Mutations in a minibinder designed against a Spartinivicinus flagellar protein

The target was the flagellar basal-body/hook protein C-terminal domain-containing protein from Spartinivicinus, possibly a single domain of it.

Target sequence: MQVNSAFGAGLAGIQRGMQGLQASAETIAEANARDSFSMNKITEAIVDLKVNKHTVEASAKVIKAADENMGTLIDTLA

Starting binder sequence: SADNLEKAFKEFEEQLPKVPNPAAATLIFRVTRKFLKKLDRVIRKFEDDDDDDEDGEDFLEDLAKAFRDFVRDFASIVKKAAA

Modelled complex:
């Protein structure tokens, strides 16, 4: 583990969330290209997009908190 | 297309280790929020246009553009932080 700070953890979360967004988009591309197109698969992929969007958002907030010079971490503990 | 998404993601992963310090955090946060707002619009457009031609190709191209724009902005931050 090379992560020594909230900043590193936030970057890893963004990477993980972006990876999930890519996987969901690939699912939609496959469903759209096939004659056996299924709204169930597209609906699931949209839900997954929203979950991964939230993961990226939460991770970006961790990065912002780290930037506020540790003051946000103190507030979180209070 | 799917190929454009994969290339954008690989370029993003190449930029992550080059982030040299937390001083870029505000810029990274802003670029990420900009991307998330665009992604939300792309998703809502797709959800609202169920009555249209059901062409997911526009959705995929909008997603690829959003990813590419994010990666471009992120790389600019990395380049600025390295200076």

All structures were predicted, and each outcome came from comparing computed interfaces rather than from measurement.

Trial 1 changed the starting binder's Pro22, a loop residue resting against target Phe7, to Met. The variant came out ahead in the prediction and became the template. Met22 kept the Phe7 contact and also reached target Ala66, Asp67 and Met70. Its longer, flexible side chain probably covered a largely nonpolar patch beyond the reach of proline.

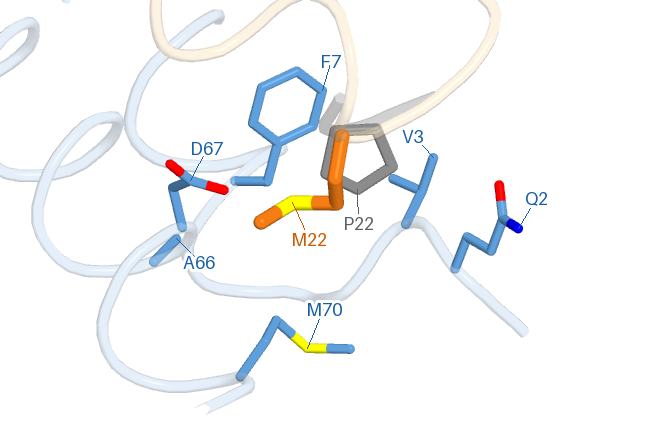
Binder Pro22 to Met near target Phe7, Ala66, Asp67 and Met70, with the old side chain gray, the new one orange and target residues blue. Here and below, any dashes link polar atoms that lie close in one sampled model; the description keeps to bonds found in a majority of the models.

Trial 2 mutated binder Val19 to Ile in the same loop, where valine lay against target Phe7 and Leu11. The prediction placed this variant behind the template. It yielded no reliable binding arrangement, so new contacts could not be assigned, but the site may have lacked room for an extra carbon.

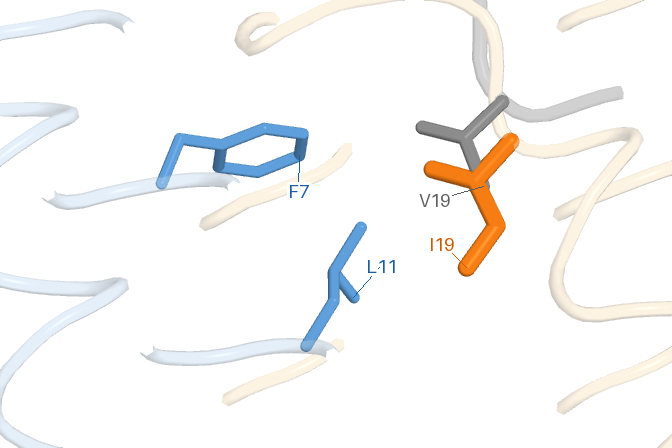
Binder Val19 to Ile beside target Phe7 and Leu11.

In trial 3, binder Leu16, which touched target Leu11 and Gln15 from the first helix, was changed to Phe. This design fell behind, and its position on the target was uncertain. A rigid aromatic ring was possibly too bulky for the space.

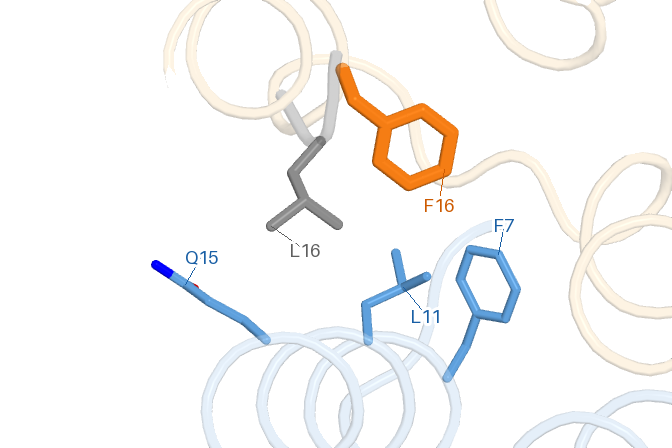
Binder Leu16 to Phe, overlaid on the template's pose, with target Phe7, Leu11 and Gln15.

Trial 4 introduced Asp40 to Pro in the binder's second helix, replacing an acidic residue that lay against target Lys53. The variant came out far behind, with no dependable model of the complex. Proline lacks the backbone NH needed for helical hydrogen bonding, so it probably disturbed the helix as well as removing a charge complementary to the lysine.

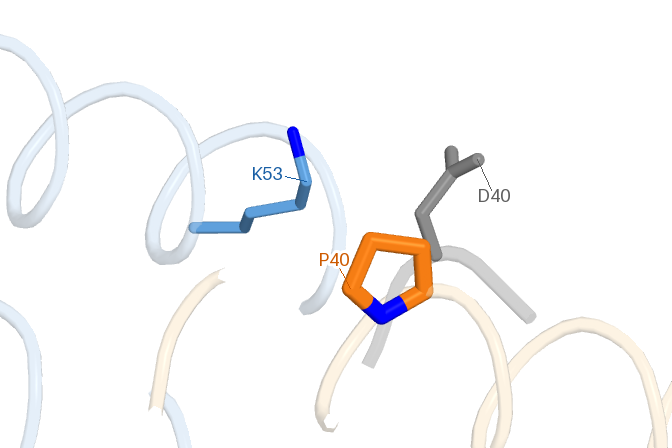
Binder Asp40 to Pro opposite target Lys53.

Trial 5 changed binder Phe9 to Tyr in the first helix, where the ring contacted target Met18, Gln19 and Gln22. The two designs were about level in the prediction, and Phe9 stayed. Tyrosine touched target Gln15, Met18 and Gln19, while elsewhere binder Ile43 gained target Leu49 and binder Phe35 lost Met18. The added hydroxyl apparently shifted the packing without net benefit.

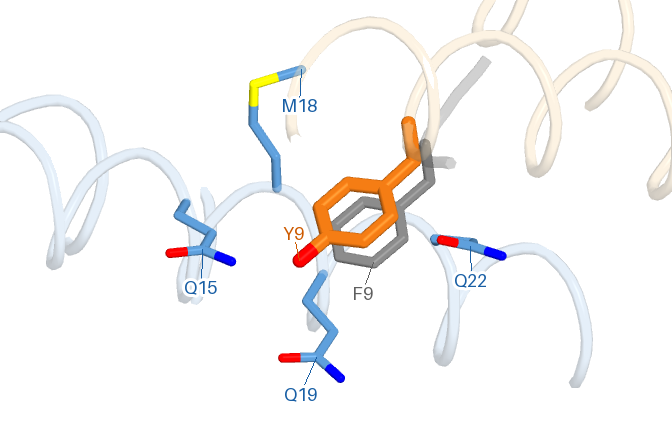
Binder Phe9 to Tyr among target Gln15, Met18, Gln19 and Gln22.

Trial 6 combined three binder mutations: Pro20 to Arg and Asp51 to Tyr in loops, and Asp53 to Ser in the third helix. None of the original residues had a consistent target contact. The combination came out ahead, and all three entered the template. Tyr51 hydrogen-bonded to target Asn32 and nestled against Phe37, Met39 and Ile42, while Ser53 formed a backbone hydrogen bond with Asn32. Arg20 made no lasting contact, and binder Phe12 lost target Ile14. Extending the interface onto this hydrophobic patch plausibly helped, although the trial could not separate the mutations' contributions.

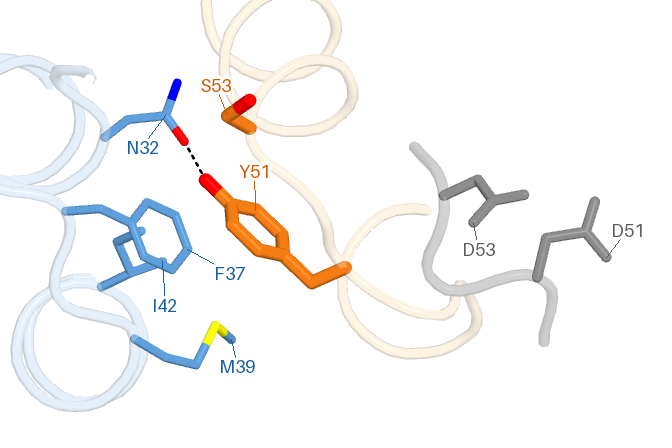
Binder Asp51 to Tyr and Asp53 to Ser, with the old binder overlaid on the new pose, near target Asn32, Phe37, Met39 and Ile42.

In trial 7, binder Phe35 was mutated to Gln, at a second-helix position that had packed against target Met18 and Leu21. The prediction put the variant far behind and could not settle how it bound. A polar amide was probably a poor substitute for a ring between these nonpolar side chains.

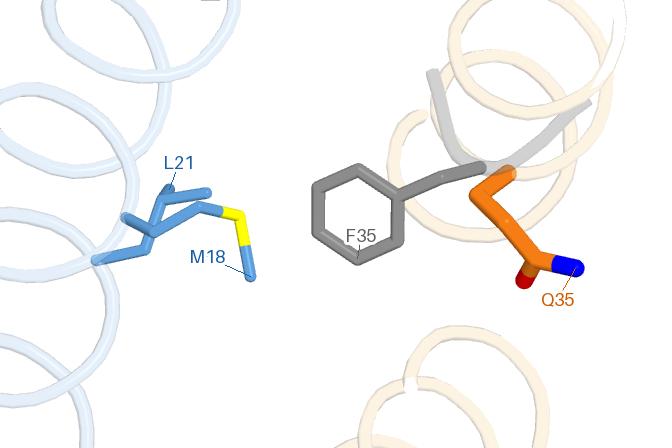
Binder Phe35 to Gln beside target Met18 and Leu21.

Trial 8 made the mutation Phe70 to Ser in the binder's third helix, where phenylalanine contacted target Met18. It too finished far behind, without a trustworthy placement on the target. Replacing a large hydrophobic residue with a small polar one likely left a cavity, which could have affected both the interface and the binder's own core.

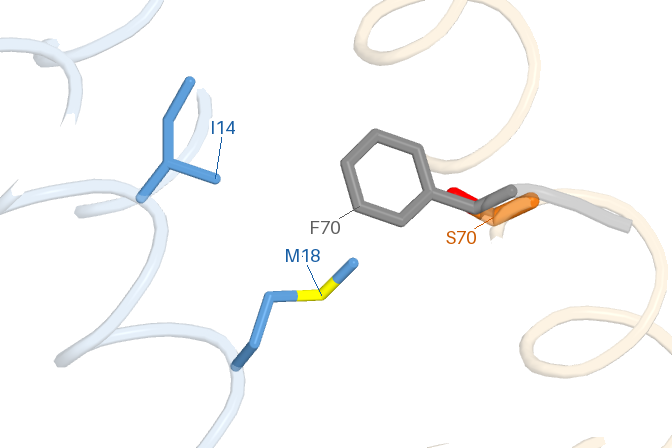
Binder Phe70 to Ser near target Ile14 and Met18.

Trial 9 changed binder Leu36 to Arg in the second helix. The leucine had lain against target Lys53, Val56 and Glu57. The result was far behind the template, and no convincing complex emerged. Although arginine might have paired with Glu57, the site seemed to need a nonpolar group against Val56 and the carbon chains of its charged neighbors. Repulsion from Lys53 may also have contributed.

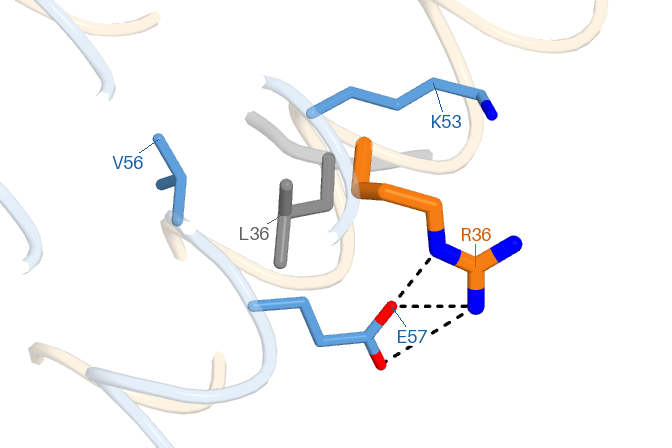
Binder Leu36 to Arg facing target Lys53, Val56 and Glu57.

Trial 10 returned to binder Phe70, the residue touching target Met18, and changed it to Leu. This variant came out behind. Leucine retained the Met18 contact, but binder Phe12, Val19 and Phe59 lost target Gln15, Leu11 and Ile46, respectively. Binder Glu13 gained a hydrogen bond to target Gln19, and binder Ile28 reached target Ile63. The milder setback than with serine suggested that hydrophobicity replaced part of the ring's role, but that its bulk also mattered.

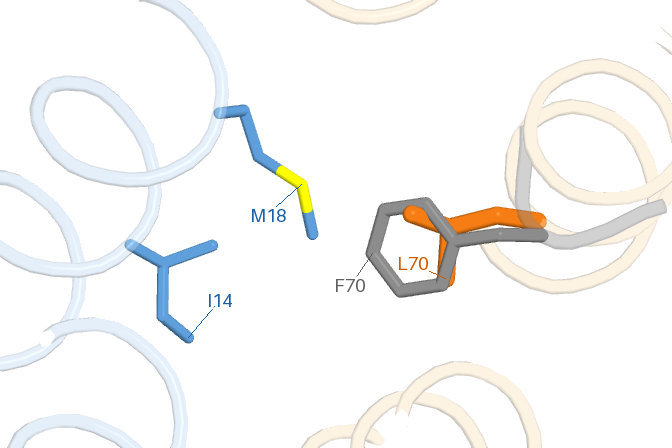
Binder Phe70 to Leu near target Ile14 and Met18.

In trial 11, binder Phe29, which covered target Ala60 and Lys64 from the second helix, became Val. The prediction was essentially unchanged, and the template kept phenylalanine. Valine contacted target Ile63 and Lys64, and binder Arg33 came close to the like-charged Lys64. A smaller hydrophobic residue apparently found comparable packing here.

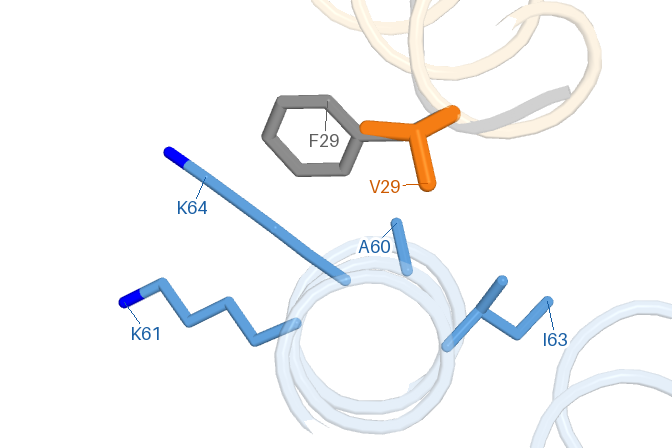
Binder Phe29 to Val beside target Ala60, Lys61, Ile63 and Lys64.

Trial 12 mutated binder Phe46 to Leu late in the second helix, where the ring met target Ile42 and Ile46. The variant moved ahead and was adopted as the template. Leucine touched only target Ile46. Elsewhere, binder Phe12 regained target Ile14, binder Glu13 hydrogen-bonded to target Gln15 and binder Ile43 reached target Leu49, while binder Phe59 and Leu60 lost target Ile46 and Ile28, respectively. The local contacts did not explain the gain, though a smaller residue may have let the helices seat differently.

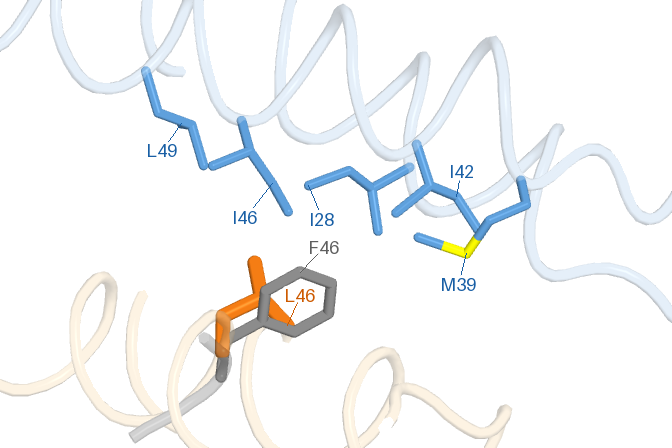
Binder Phe46 to Leu among target Ile28, Met39, Ile42, Ile46 and Leu49.

Trial 13 changed the binder's loop residue Tyr51 to Lys. Tyrosine had hydrogen-bonded to target Asn32 and contacted Phe37, Met39 and Ile42. Lysine came out far behind in the prediction. It preserved only the Ile42 contact, and binder Ile28 lost target Leu11. A narrow, charged side chain was probably ill suited to this broad hydrophobic patch.

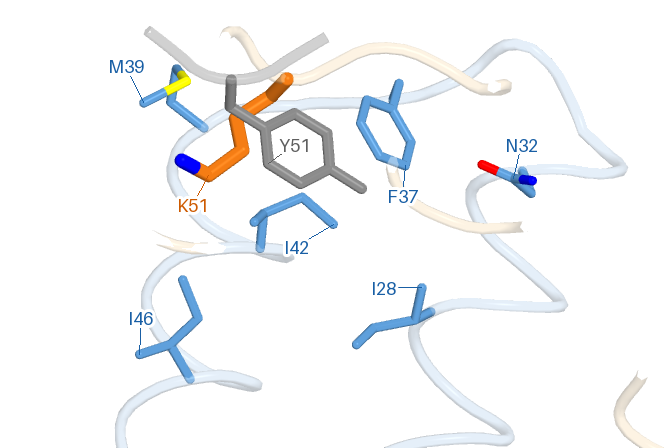
Binder Tyr51 to Lys near target Asn32, Phe37, Met39 and Ile42.

Trial 14 replaced binder Leu16, still against target Leu11 and Gln15, with Thr. Neither design had a clear lead, so leucine was retained. Threonine only grazed Leu11, and binder Phe12 lost target Ile14. Together with trial 3, this suggested that position 16 tolerated a smaller residue more readily than a larger one.

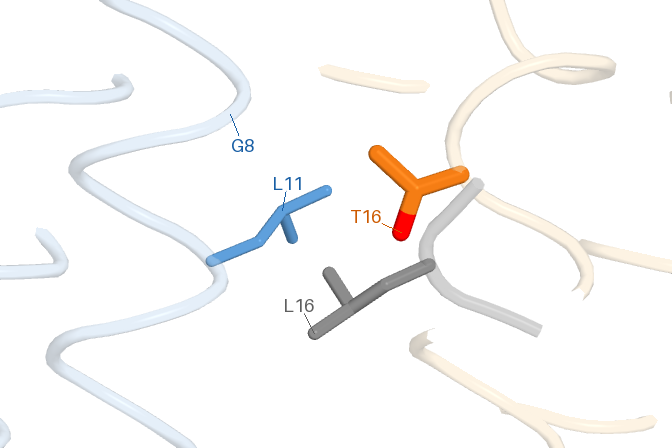
Binder Leu16 to Thr, with the old binder overlaid on the new pose, near target Gly8 and Leu11.

Trial 15 combined binder Ala25 to Leu and Ile43 to Leu in the second helix with Phe67 to Leu in the third. On the target, Ala25 had touched Phe7 and Asp67, Ile43 had touched Leu49, Lys50 and Lys53, and Phe67 had touched Met18. The triple variant landed far behind. Leu25 added target Ile63, but Leu43 lost Lys50 and Leu67 scarcely reached Met18, while several first-helix contacts shifted. Crowding at position 25 or poorer packing at the other sites could have been responsible, and no mutation was tested alone.

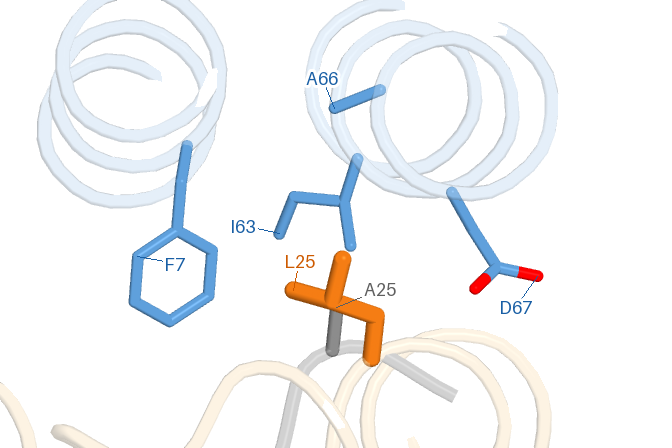
Binder Ala25 to Leu beside target Phe7, Ile63, Ala66 and Asp67.

In trial 16, binder Tyr51, with its hydrogen bond to target Asn32 and contacts with Phe37, Met39 and Ile42, was mutated to Met. The prediction left this design behind the template. Methionine kept Met39 and Ile42 but lost Phe37 and the hydrogen bond, with some repacking elsewhere. The smaller penalty than with lysine suggested that nonpolar character helped, while tyrosine's ring and hydroxyl served the site more fully.

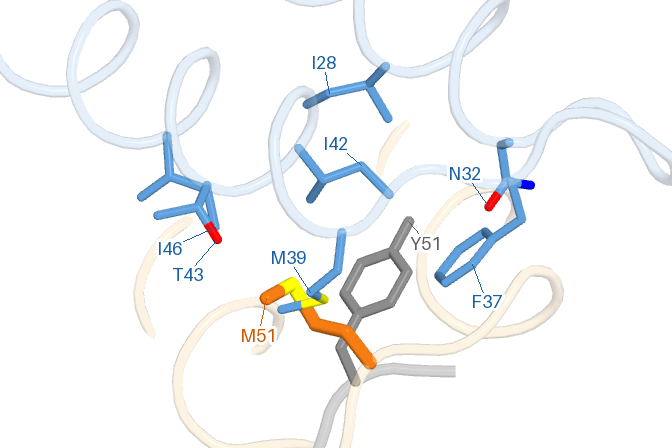
Binder Tyr51 to Met near target Asn32, Phe37, Met39 and Ile42.

Trial 17 changed binder Phe9, which lay against target Met18, Gln19 and Gln22, to Thr. The variant came out ahead and became the template. Threonine gave up that packing and hydrogen-bonded to Gln22. Binder Glu13 gained contact with target Gln15 and a hydrogen bond to Gln19, and binder Phe67 picked up target Leu21 as binder Phe35 lost it. Since tyrosine had made little difference, a small polar residue probably suited these glutamines better than either ring and left room for Glu13.

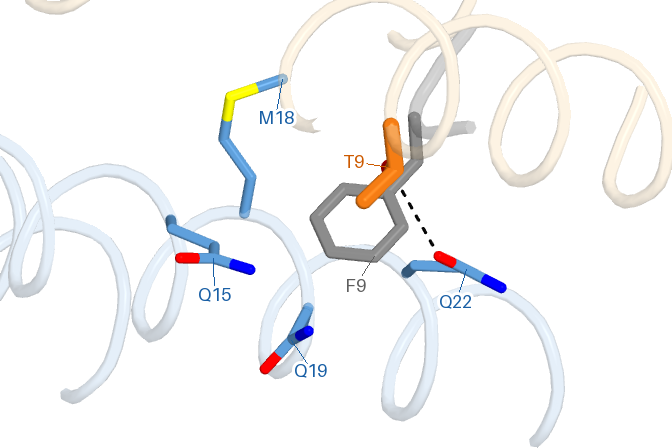
Binder Phe9 to Thr among target Gln15, Met18, Gln19 and Gln22.

This design was the best overall, coming out far ahead of the starting binder with a confidently predicted interface. It carried Phe9 to Thr, Pro20 to Arg, Pro22 to Met, Phe46 to Leu, Asp51 to Tyr and Asp53 to Ser.

Final binder sequence: SADNLEKATKEFEEQLPKVRNMAAATLIFRVTRKFLKKLDRVIRKLEDDDYDSEDGEDFLEDLAKAFRDFVRDFASIVKKAAA

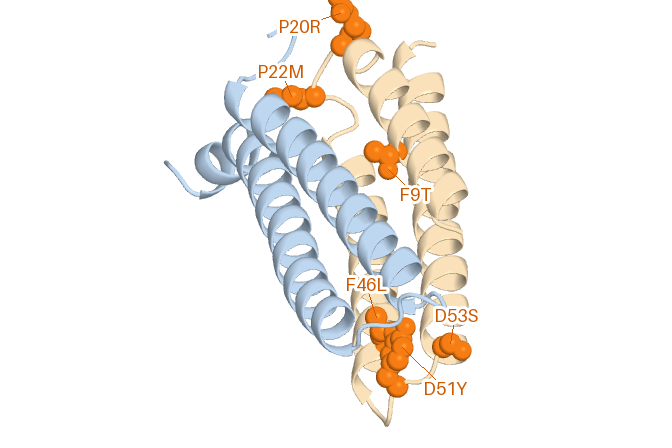
The final complex, with the target pale blue, the binder pale orange and side chains that differ from the start as orange spheres.

Overall, the predictions favored hydrophobic coverage along the target's helices. Binder Phe35 and Phe70 served the region around target Met18, and binder Leu36 covered target Val56. Near target Phe7, the preferred binder residues were a compact Val19 and a long, flexible Met22. At the other end, binder Tyr51 combined a ring for target Phe37, Met39 and Ile42 with a hydrogen bond to Asn32. More bulk was not always useful, since leucine outperformed phenylalanine at binder position 46, and positions 16 and 29 tolerated smaller residues.

Polar groups were favored where the target offered partners. In the final model, binder Thr9 and Glu13 hydrogen-bonded to the target's Gln15, Gln19 and Gln22 cluster, and binder Arg33, Asp40 and Glu47 formed salt bridges with target Glu57, Lys53 and Lys50, respectively, although those bridges were not tested in isolation. The predictions disfavored polar replacements at binder positions 35 and 70, positive charge at 36 and 51, loss of the ring at 51 or 70, larger side chains at 16 and 19, and proline within the second helix.